A tryptophan on a β-strand lay at the center of this site on a gammaproteobacterial glutaredoxin, with helical residues on either side. The starting nanobody approached it through its CDR3 loop.

Target: MITEPMTMANEETLILYLRNGCGYCHYVQDAIRKLGLTVEERNIWEDPAFEEELMSVTGRRVVPVLRAIDNEGASRWIPESRDIIEYLVSHHSAD

Starting nanobody: EVQLVESGGGLVQPGGSLRLSCAASGRTSSIDSMGWFRQAPGKGRELVASIKIRSGSTYYPDSVEGRFTISRDNAKRMVYLQMNSLRAEDTAVYYCAALIILYRGWIDEYWGQGTQVTVSS

Predicted starting complex, target first:
């Protein structure tokens, strides 16, 4: 009933940086759909602000990149589709 | 994990100066870069200065170039932002941030709680 600590195990806010025509981005999107996750998408070709955000942190305009924001507002930025999928499965799959 | 605590904010008249301080604690030896961001009411968070910890290389956007200076005292685990020739448009909450590069190129981002800077007649 009171499950605040237990139900908060996957309370990260997830943001996926991507672009049109990105095959590796599609692999990540497929994983998100299969896991039933809610992830905000930021398309770096549609909004220059998203590209600048990605560039300011990672130093590259390469996608996909996952940004996971914890309850305290701290972010983890994860490049590479394989690593992103592993992270999502490990931290955000139903057990 | 890294904890960041800002100080030095306050009320200042146009043309004045303030010096912000950011105290870092925890696993500070792994920090790659630190920076200052600001957020005015109703606006997004904007980078105003950053420094690469090892090289000392700095960056400033055009809006503050020549007026703001970022520096670090490694022995005290401090980062500073000297703000000169302040303008009303500099009014914002100022946040200290740190980037830690991890194994496999993952990046952890840490933020302080913010300190208010108000430039007003």
């Amino acid at each position: 009933m009171i499950t605040e600590p237990m139900t908060m195990a996957n309370e990260e806010t997830l943001i996926l940086y991507l672009r049109n025509g990105c095959g590796y981005c599609h692999y990540v999107q497929d994983a998100i759909r299969k896991l039933g996750l809610t992830v905000e998408e930021r398309n770096i070709w549609e909004d220059p602000a998203f590209e600048e955000e990605l560039m300011s942190v990672t130093g590259r305009r390469v996608v996909p990149v996952l940004r996971a924001i914890d309850n305290e507002g701290a972010s983890r930025w994860i490049p590479e589709s394989r690593d992103i999928i592993e992270y999502l499965v490990s931290h955000h799959s139903a057990d | 994990e890294v904890q960041l605590v800002e100080s030095g904010g306050g009320l200042v008249q146009p043309g004045g100066s303030l010096r912000l301080s950011c105290a870092a604690s925890g696993r500070t030896s792994s920090i790659d870069s630190m920076g200052w961001f600001r957020q005015a009411p109703g606006k997004g968070r904007e980078l105003v200065a950053s420094i690469k910890i090892r090289s000392g290389s700095t960056y400033y956007p055009d809006s503050v170039e020549g007026r703001f200076t970022i520096s670090r005292d490694n022995a005290k685990r401090m980062v500073y932002l000297q703000m000169n020739s302040l303008r009303a448009e500099d009014t914002a909450v100022y946040y200290c941030a740190a980037l830690i590069i991890l194994y496999r190129g993952w990046i952890d981002e840490y933020w302080g709680q913010g300190t208010q800077v108000t430039v007003s007649s």

All structures and binding changes here were computed predictions, not measurements. Numbering runs sequentially along each chain rather than by an antibody scheme. Every substitution was in the nanobody's CDR3, and each mutant was built on, and compared with, the running best.

## Mutant 1: R104E

Arg104 formed a salt bridge with the target's Asp83. R104E gave a worse predicted binder, with no reliable pose. Placing one negative charge beside another probably caused repulsion.

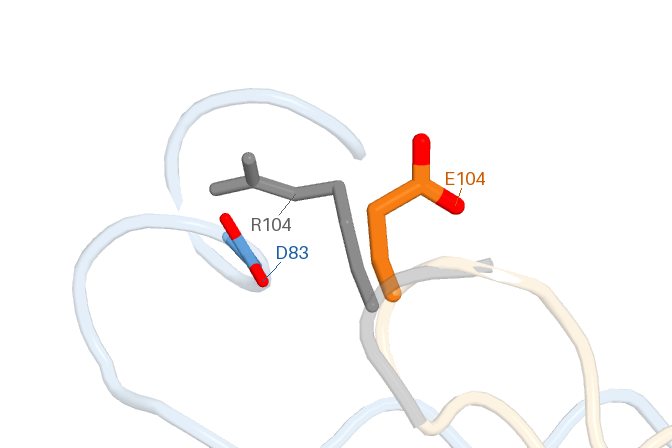
R104E overlaid on the earlier pose near Asp83, with the old side chain gray, the new one orange and target residues blue. Here and below, any dashes link polar atoms that lie close in one sampled model; some don't hold up in repeat predictions, and the text doesn't count them.

## Mutant 2: E109L

Glu109 paired with the target's Arg67, and both packed against and hydrogen-bonded to its Ser75, including backbone to backbone. Predicted binding after E109L was weaker, and the placement became uncertain. Leucine presumably lacked the polar tip this spot favored.

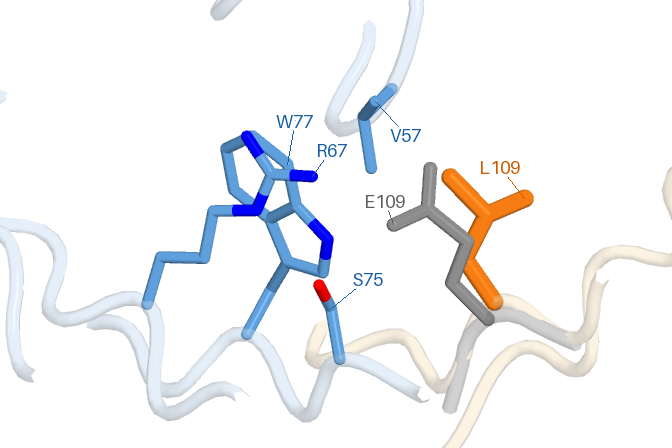
E109L overlaid on the earlier pose, with target Arg67, Ser75 and Trp77.

## Mutant 3: L99P

Leu99 rested against the target's Val57. Under L99P, modelled affinity moved downward and no dependable pose emerged. Proline may have shortened this hydrophobic contact or distorted the base of the loop.

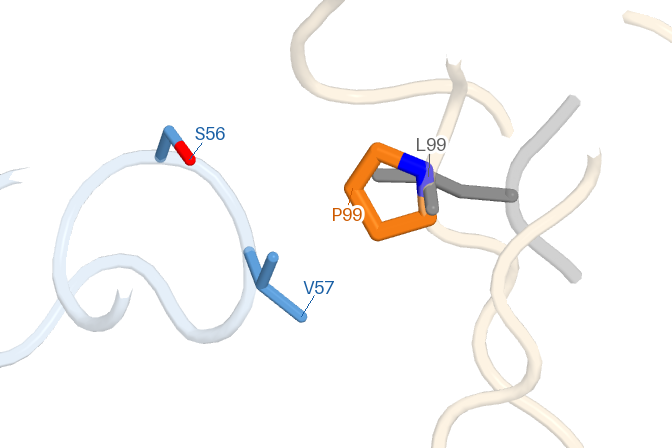
L99P beside target Ser56 and Val57.

## Mutant 4: E109D

E109D kept the charge that faced the target's Arg67 but removed one methylene. Looser binding was predicted, without a settled pose. Charge alone was evidently insufficient, and reach probably mattered.

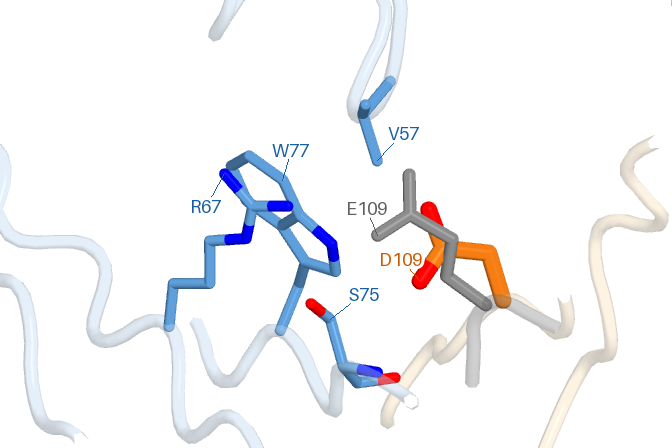
E109D overlaid on the earlier pose, with target Arg67, Ser75 and Trp77.

## Mutant 5: R104K

R104K put a different cation in place of the arginine that paired with the target's Asp83. The mutant was predicted to be on par with the running best and was not kept. Lysine bridged to both Asp83 and Glu86, while the nanobody's Trp106 lost its hydrogen bond to Asp83, so the changes may have cancelled.

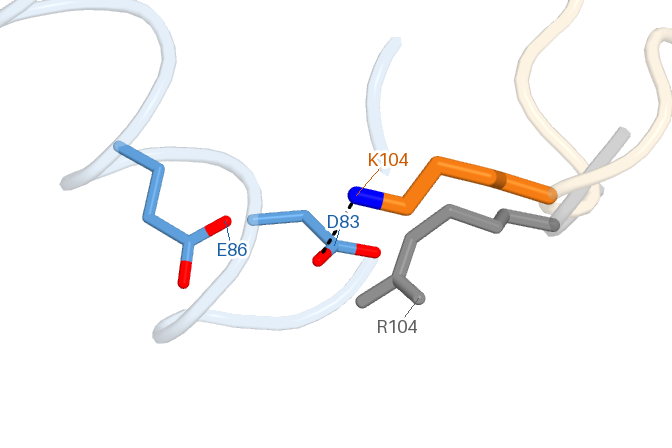
R104K with target Asp83 and Glu86.

## Mutant 6: D108S

Asp108 made a salt bridge with the target's Arg76. For D108S, the computed verdict was a loss, and the docking was unresolved. Neutral serine could not supply the charge pairing, a likely cause.

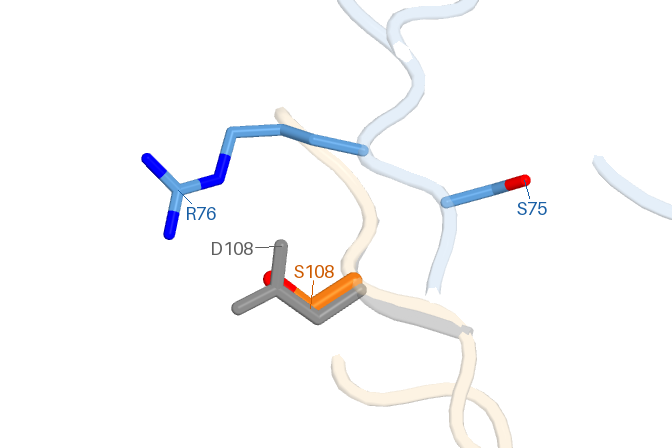
D108S near target Ser75 and Arg76.

## Mutant 7: I107P

Ile107 packed against the target's Val57 and Thr58, and its backbone hydrogen-bonded to that of Trp77. I107P yielded a poorer predicted binder that could not be placed reliably. Proline lacks an amide hydrogen and restricts the backbone, which plausibly disrupted pairing with the strand.

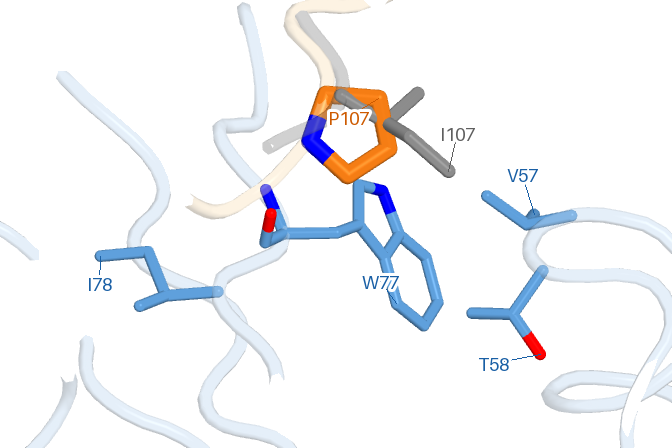
I107P overlaid on the earlier pose, with target Val57, Thr58 and Trp77.

## Mutant 8: G105H/I107L

Gly105 only grazed the target's Pro79, while Ile107 lay against Val57 and Thr58. After G105H/I107L, binding was expected to be weaker, and the pose was uncertain. Added bulk at 105 or altered branching at 107 could have been responsible.

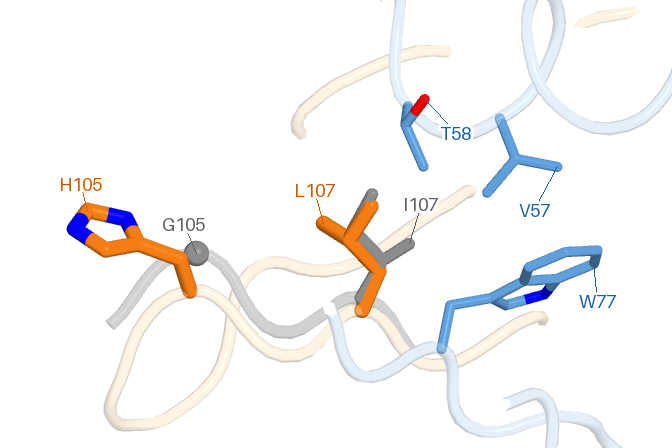
G105H/I107L with target Val57, Thr58 and Trp77.

## Mutant 9: R104N

R104N replaced the arginine that bridged to the target's Asp83 with a small, neutral amide. Predicted affinity moved upward, and this became the running best. Asn104 made no persistent contact with the target, so the contacts did not explain the gain, though the salt bridge was evidently dispensable here.

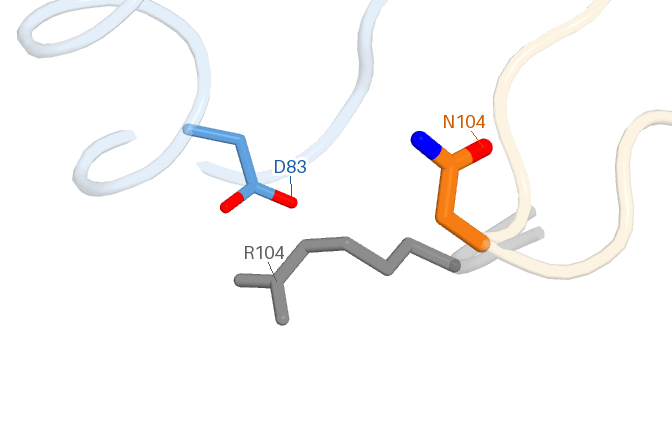
R104N near target Asp83.

## Mutant 10: L99F/I107V

Leu99 and Ile107 shared the target's Val57 as a packing partner. Introducing L99F/I107V led to much looser predicted binding and no trustworthy pose. Enlarging one side chain while trimming the other may have spoiled their fit, but their effects could not be separated.

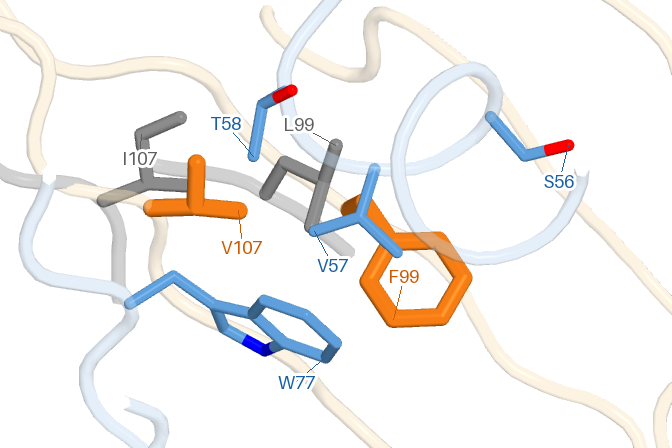
L99F/I107V with target Val57, Thr58 and Trp77.

## Mutant 11: L102I/E109Q

Leu102 brushed the target's Arg76. In the running best, Glu109 paired with Arg67, bonded to the Ser75 backbone, and packed against and hydrogen-bonded to Trp77. L102I/E109Q was predicted to bind far more tightly, and both substitutions were carried forward.

Ile102 remained peripheral, while Gln109 gave up the salt bridge and kept the other contacts. Glutamine retains glutamate's length and polar tip, which may have mattered more than charge. Still, no new contact explained the gain, and neither substitution could be credited alone.

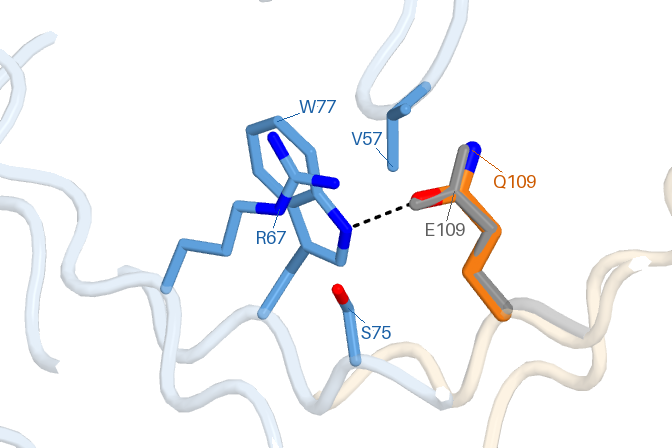
E109Q with target Arg67, Ser75 and Trp77.

## Mutant 12: N104R

Asn104 now lay just within reach of the target's Asp83, and N104R restored the original residue. The computed verdict was a gain, making this the running best. Arginine bridged to both Asp83 and Glu86, which probably helped. Since asparagine had been preferred earlier, the best choice here apparently depended on the rest of the loop.

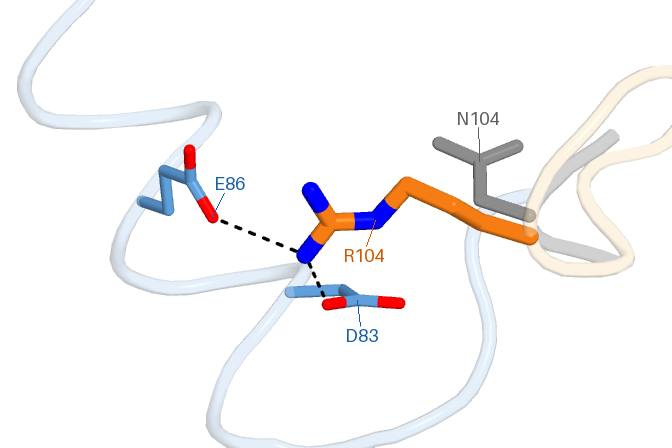
N104R with target Asp83 and Glu86.

## Mutant 13: G105A/D108E

Gly105 skimmed the target's Pro79, and Asp108 paired with Arg76. G105A/D108E gave a far worse predicted binder with an unresolved pose. Both substitutions were chemically modest, suggesting tight geometric limits at one or both positions.

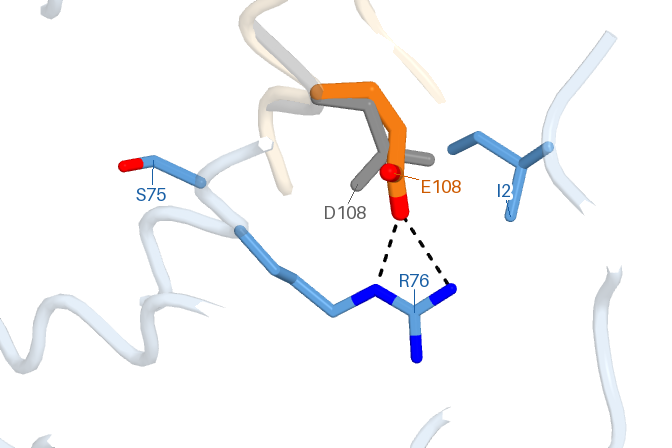
D108E near target Ser75 and Arg76.

## Mutant 14: Q109Y

Gln109 held the target's Ser75 backbone and lay against Trp77, to which it also hydrogen-bonded. Modelled binding after Q109Y was much weaker, with no credible placement. Tyrosine can form hydrogen bonds, but its rigid ring was probably too bulky to stand in for the amide.

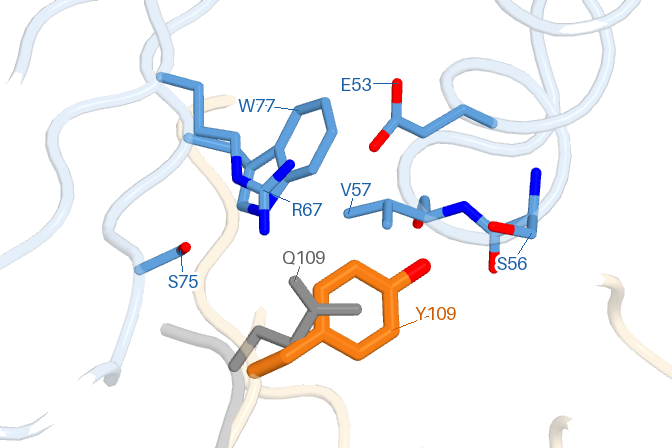
Q109Y overlaid on the earlier pose, with target Arg67, Ser75 and Trp77.

## Mutant 15: L99Y/G105R

Leu99 contacted the target's Val57, and Gly105 sat at the edge of Pro79. Under L99Y/G105R, predicted affinity fell steeply and the pose became unreliable. Both side chains grew, so either could have crowded the interface or reshaped the loop.

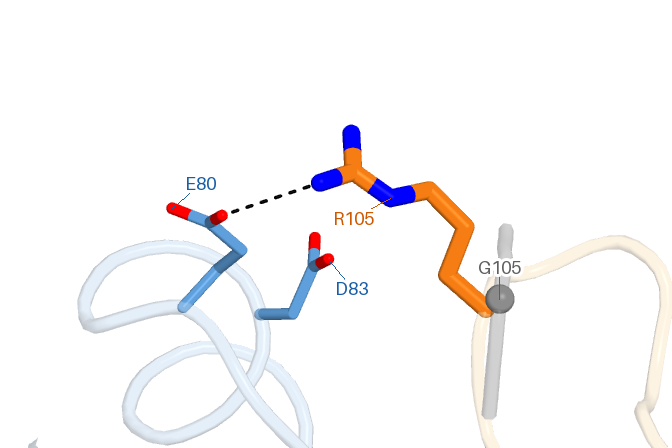
G105R near target Glu80 and Asp83.

## Mutant 16: W106Y

Trp106 packed against the target's Arg76, Ile78, Asp83 and Tyr87 and hydrogen-bonded to Asp83. With W106Y, much looser binding was expected. Tyrosine kept Arg76 and Ile78 but lost Asp83 and Tyr87. The larger indole, with its NH donor, seemed necessary to span from strand to helix.

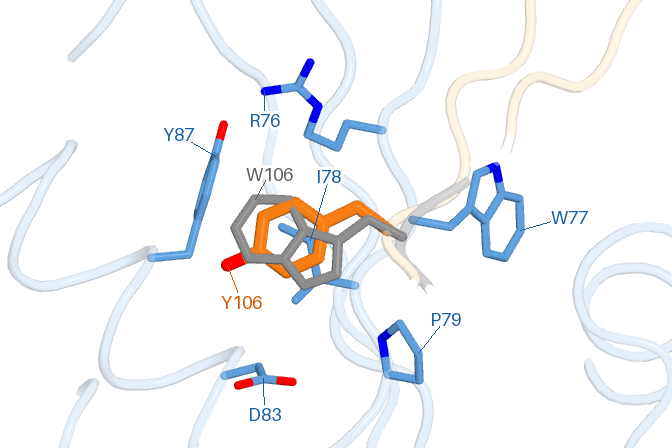
W106Y with target Arg76, Ile78, Asp83 and Tyr87.

## Mutant 17: G105M

G105M changed only the glycine that lightly touched the target's Pro79. It was predicted to bind far more loosely than the running best and had no dependable pose. A residue with so little contact probably mattered through loop shape, either by adopting backbone angles that suit glycine or by sitting where no side chain fitted.

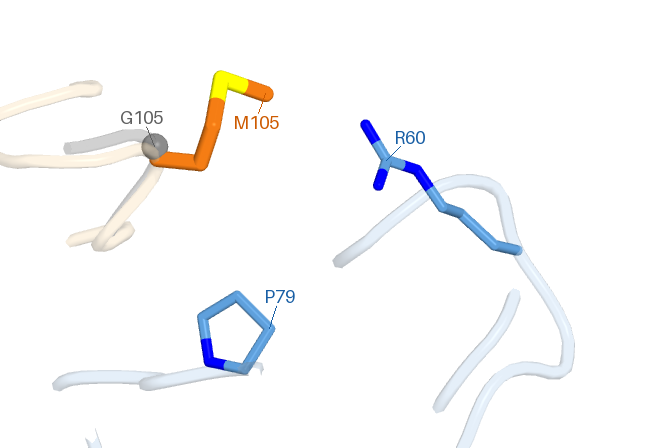
G105M near target Arg60 and Pro79.

## Mutant 18: D108L

D108L put a hydrophobic residue of similar shape in place of the aspartate paired with the target's Arg76. The computed verdict was a large loss. Leucine packed against Arg76, and the nanobody's Trp106 gained contact with Pro79, but this packing apparently could not replace the salt bridge.

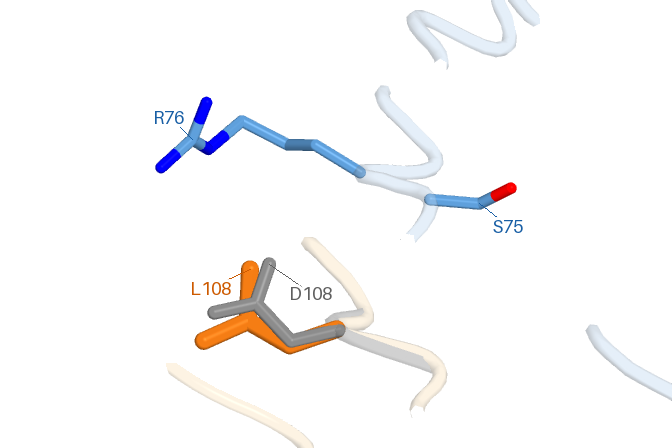
D108L near target Ser75 and Arg76.

## Mutant 19: Q109M

Q109M exchanged the amide that contacted the target's Trp77 for a thioether of similar reach. The result was a far worse predicted binder whose placement was uncertain. Together with the earlier leucine and aspartate mutants, this suggested that position 109 needed both length and polarity.

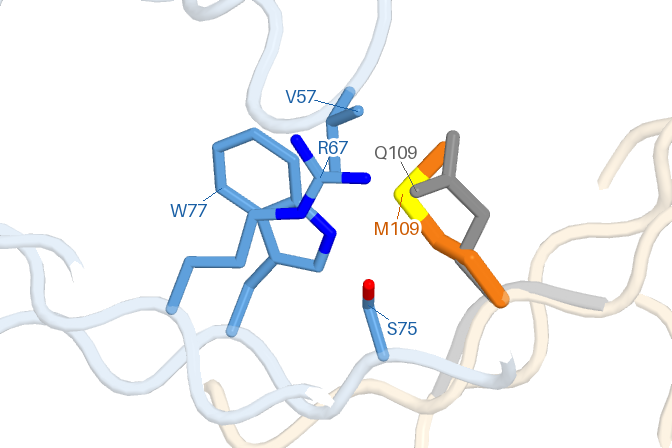
Q109M overlaid on the earlier pose, with target Arg67, Ser75 and Trp77.

## What the predictions favored

The best design overall was mutant 12, which differed from the start only by L102I/E109Q. It had a confidently modelled interface and far stronger predicted binding than the starting nanobody.

Final nanobody: EVQLVESGGGLVQPGGSLRLSCAASGRTSSIDSMGWFRQAPGKGRELVASIKIRSGSTYYPDSVEGRFTISRDNAKRMVYLQMNSLRAEDTAVYYCAALIIIYRGWIDQYWGQGTQVTVSS

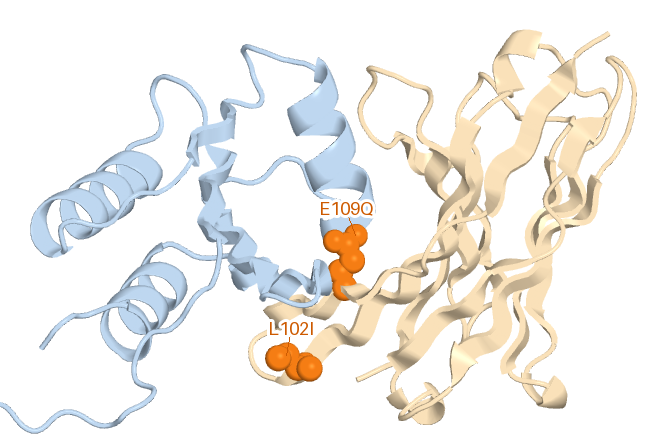
The final complex, with the target pale blue, the nanobody pale orange and side chains that differ from the start as orange spheres.

The predictions favored a CDR3 that ran along the target's strand, with backbone hydrogen bonds from Ile107 to Trp77 and from Gln109 to Ser75. Around that pairing, they favored tryptophan at 106 to reach the target's Ile78, Asp83 and Tyr87, aspartate at 108 to meet Arg76, and a side chain with glutamine's length and polarity at 109 against Trp77. Aliphatic Leu99 and Ile107 covered the target's Val57. The nanobody's Phe37 and Leu47 also packed on the target's Ser56, and its Tyr110 on Ala74, though these were never varied.

Position 104 was more tolerant, with arginine facing the target's Asp83 and Glu86 preferred in the final loop. Glycine was best kept at 105 despite its scant contact.

The predictions disfavored an acid at 104, proline at 99 or 107, a smaller ring at 106, an uncharged residue at 108, and shorter, nonpolar or aromatic residues at 109. Aromatics at 99, leucine or valine at 107 and glutamate at 108 appeared only in unfavorable double mutants, so the case against each was less certain.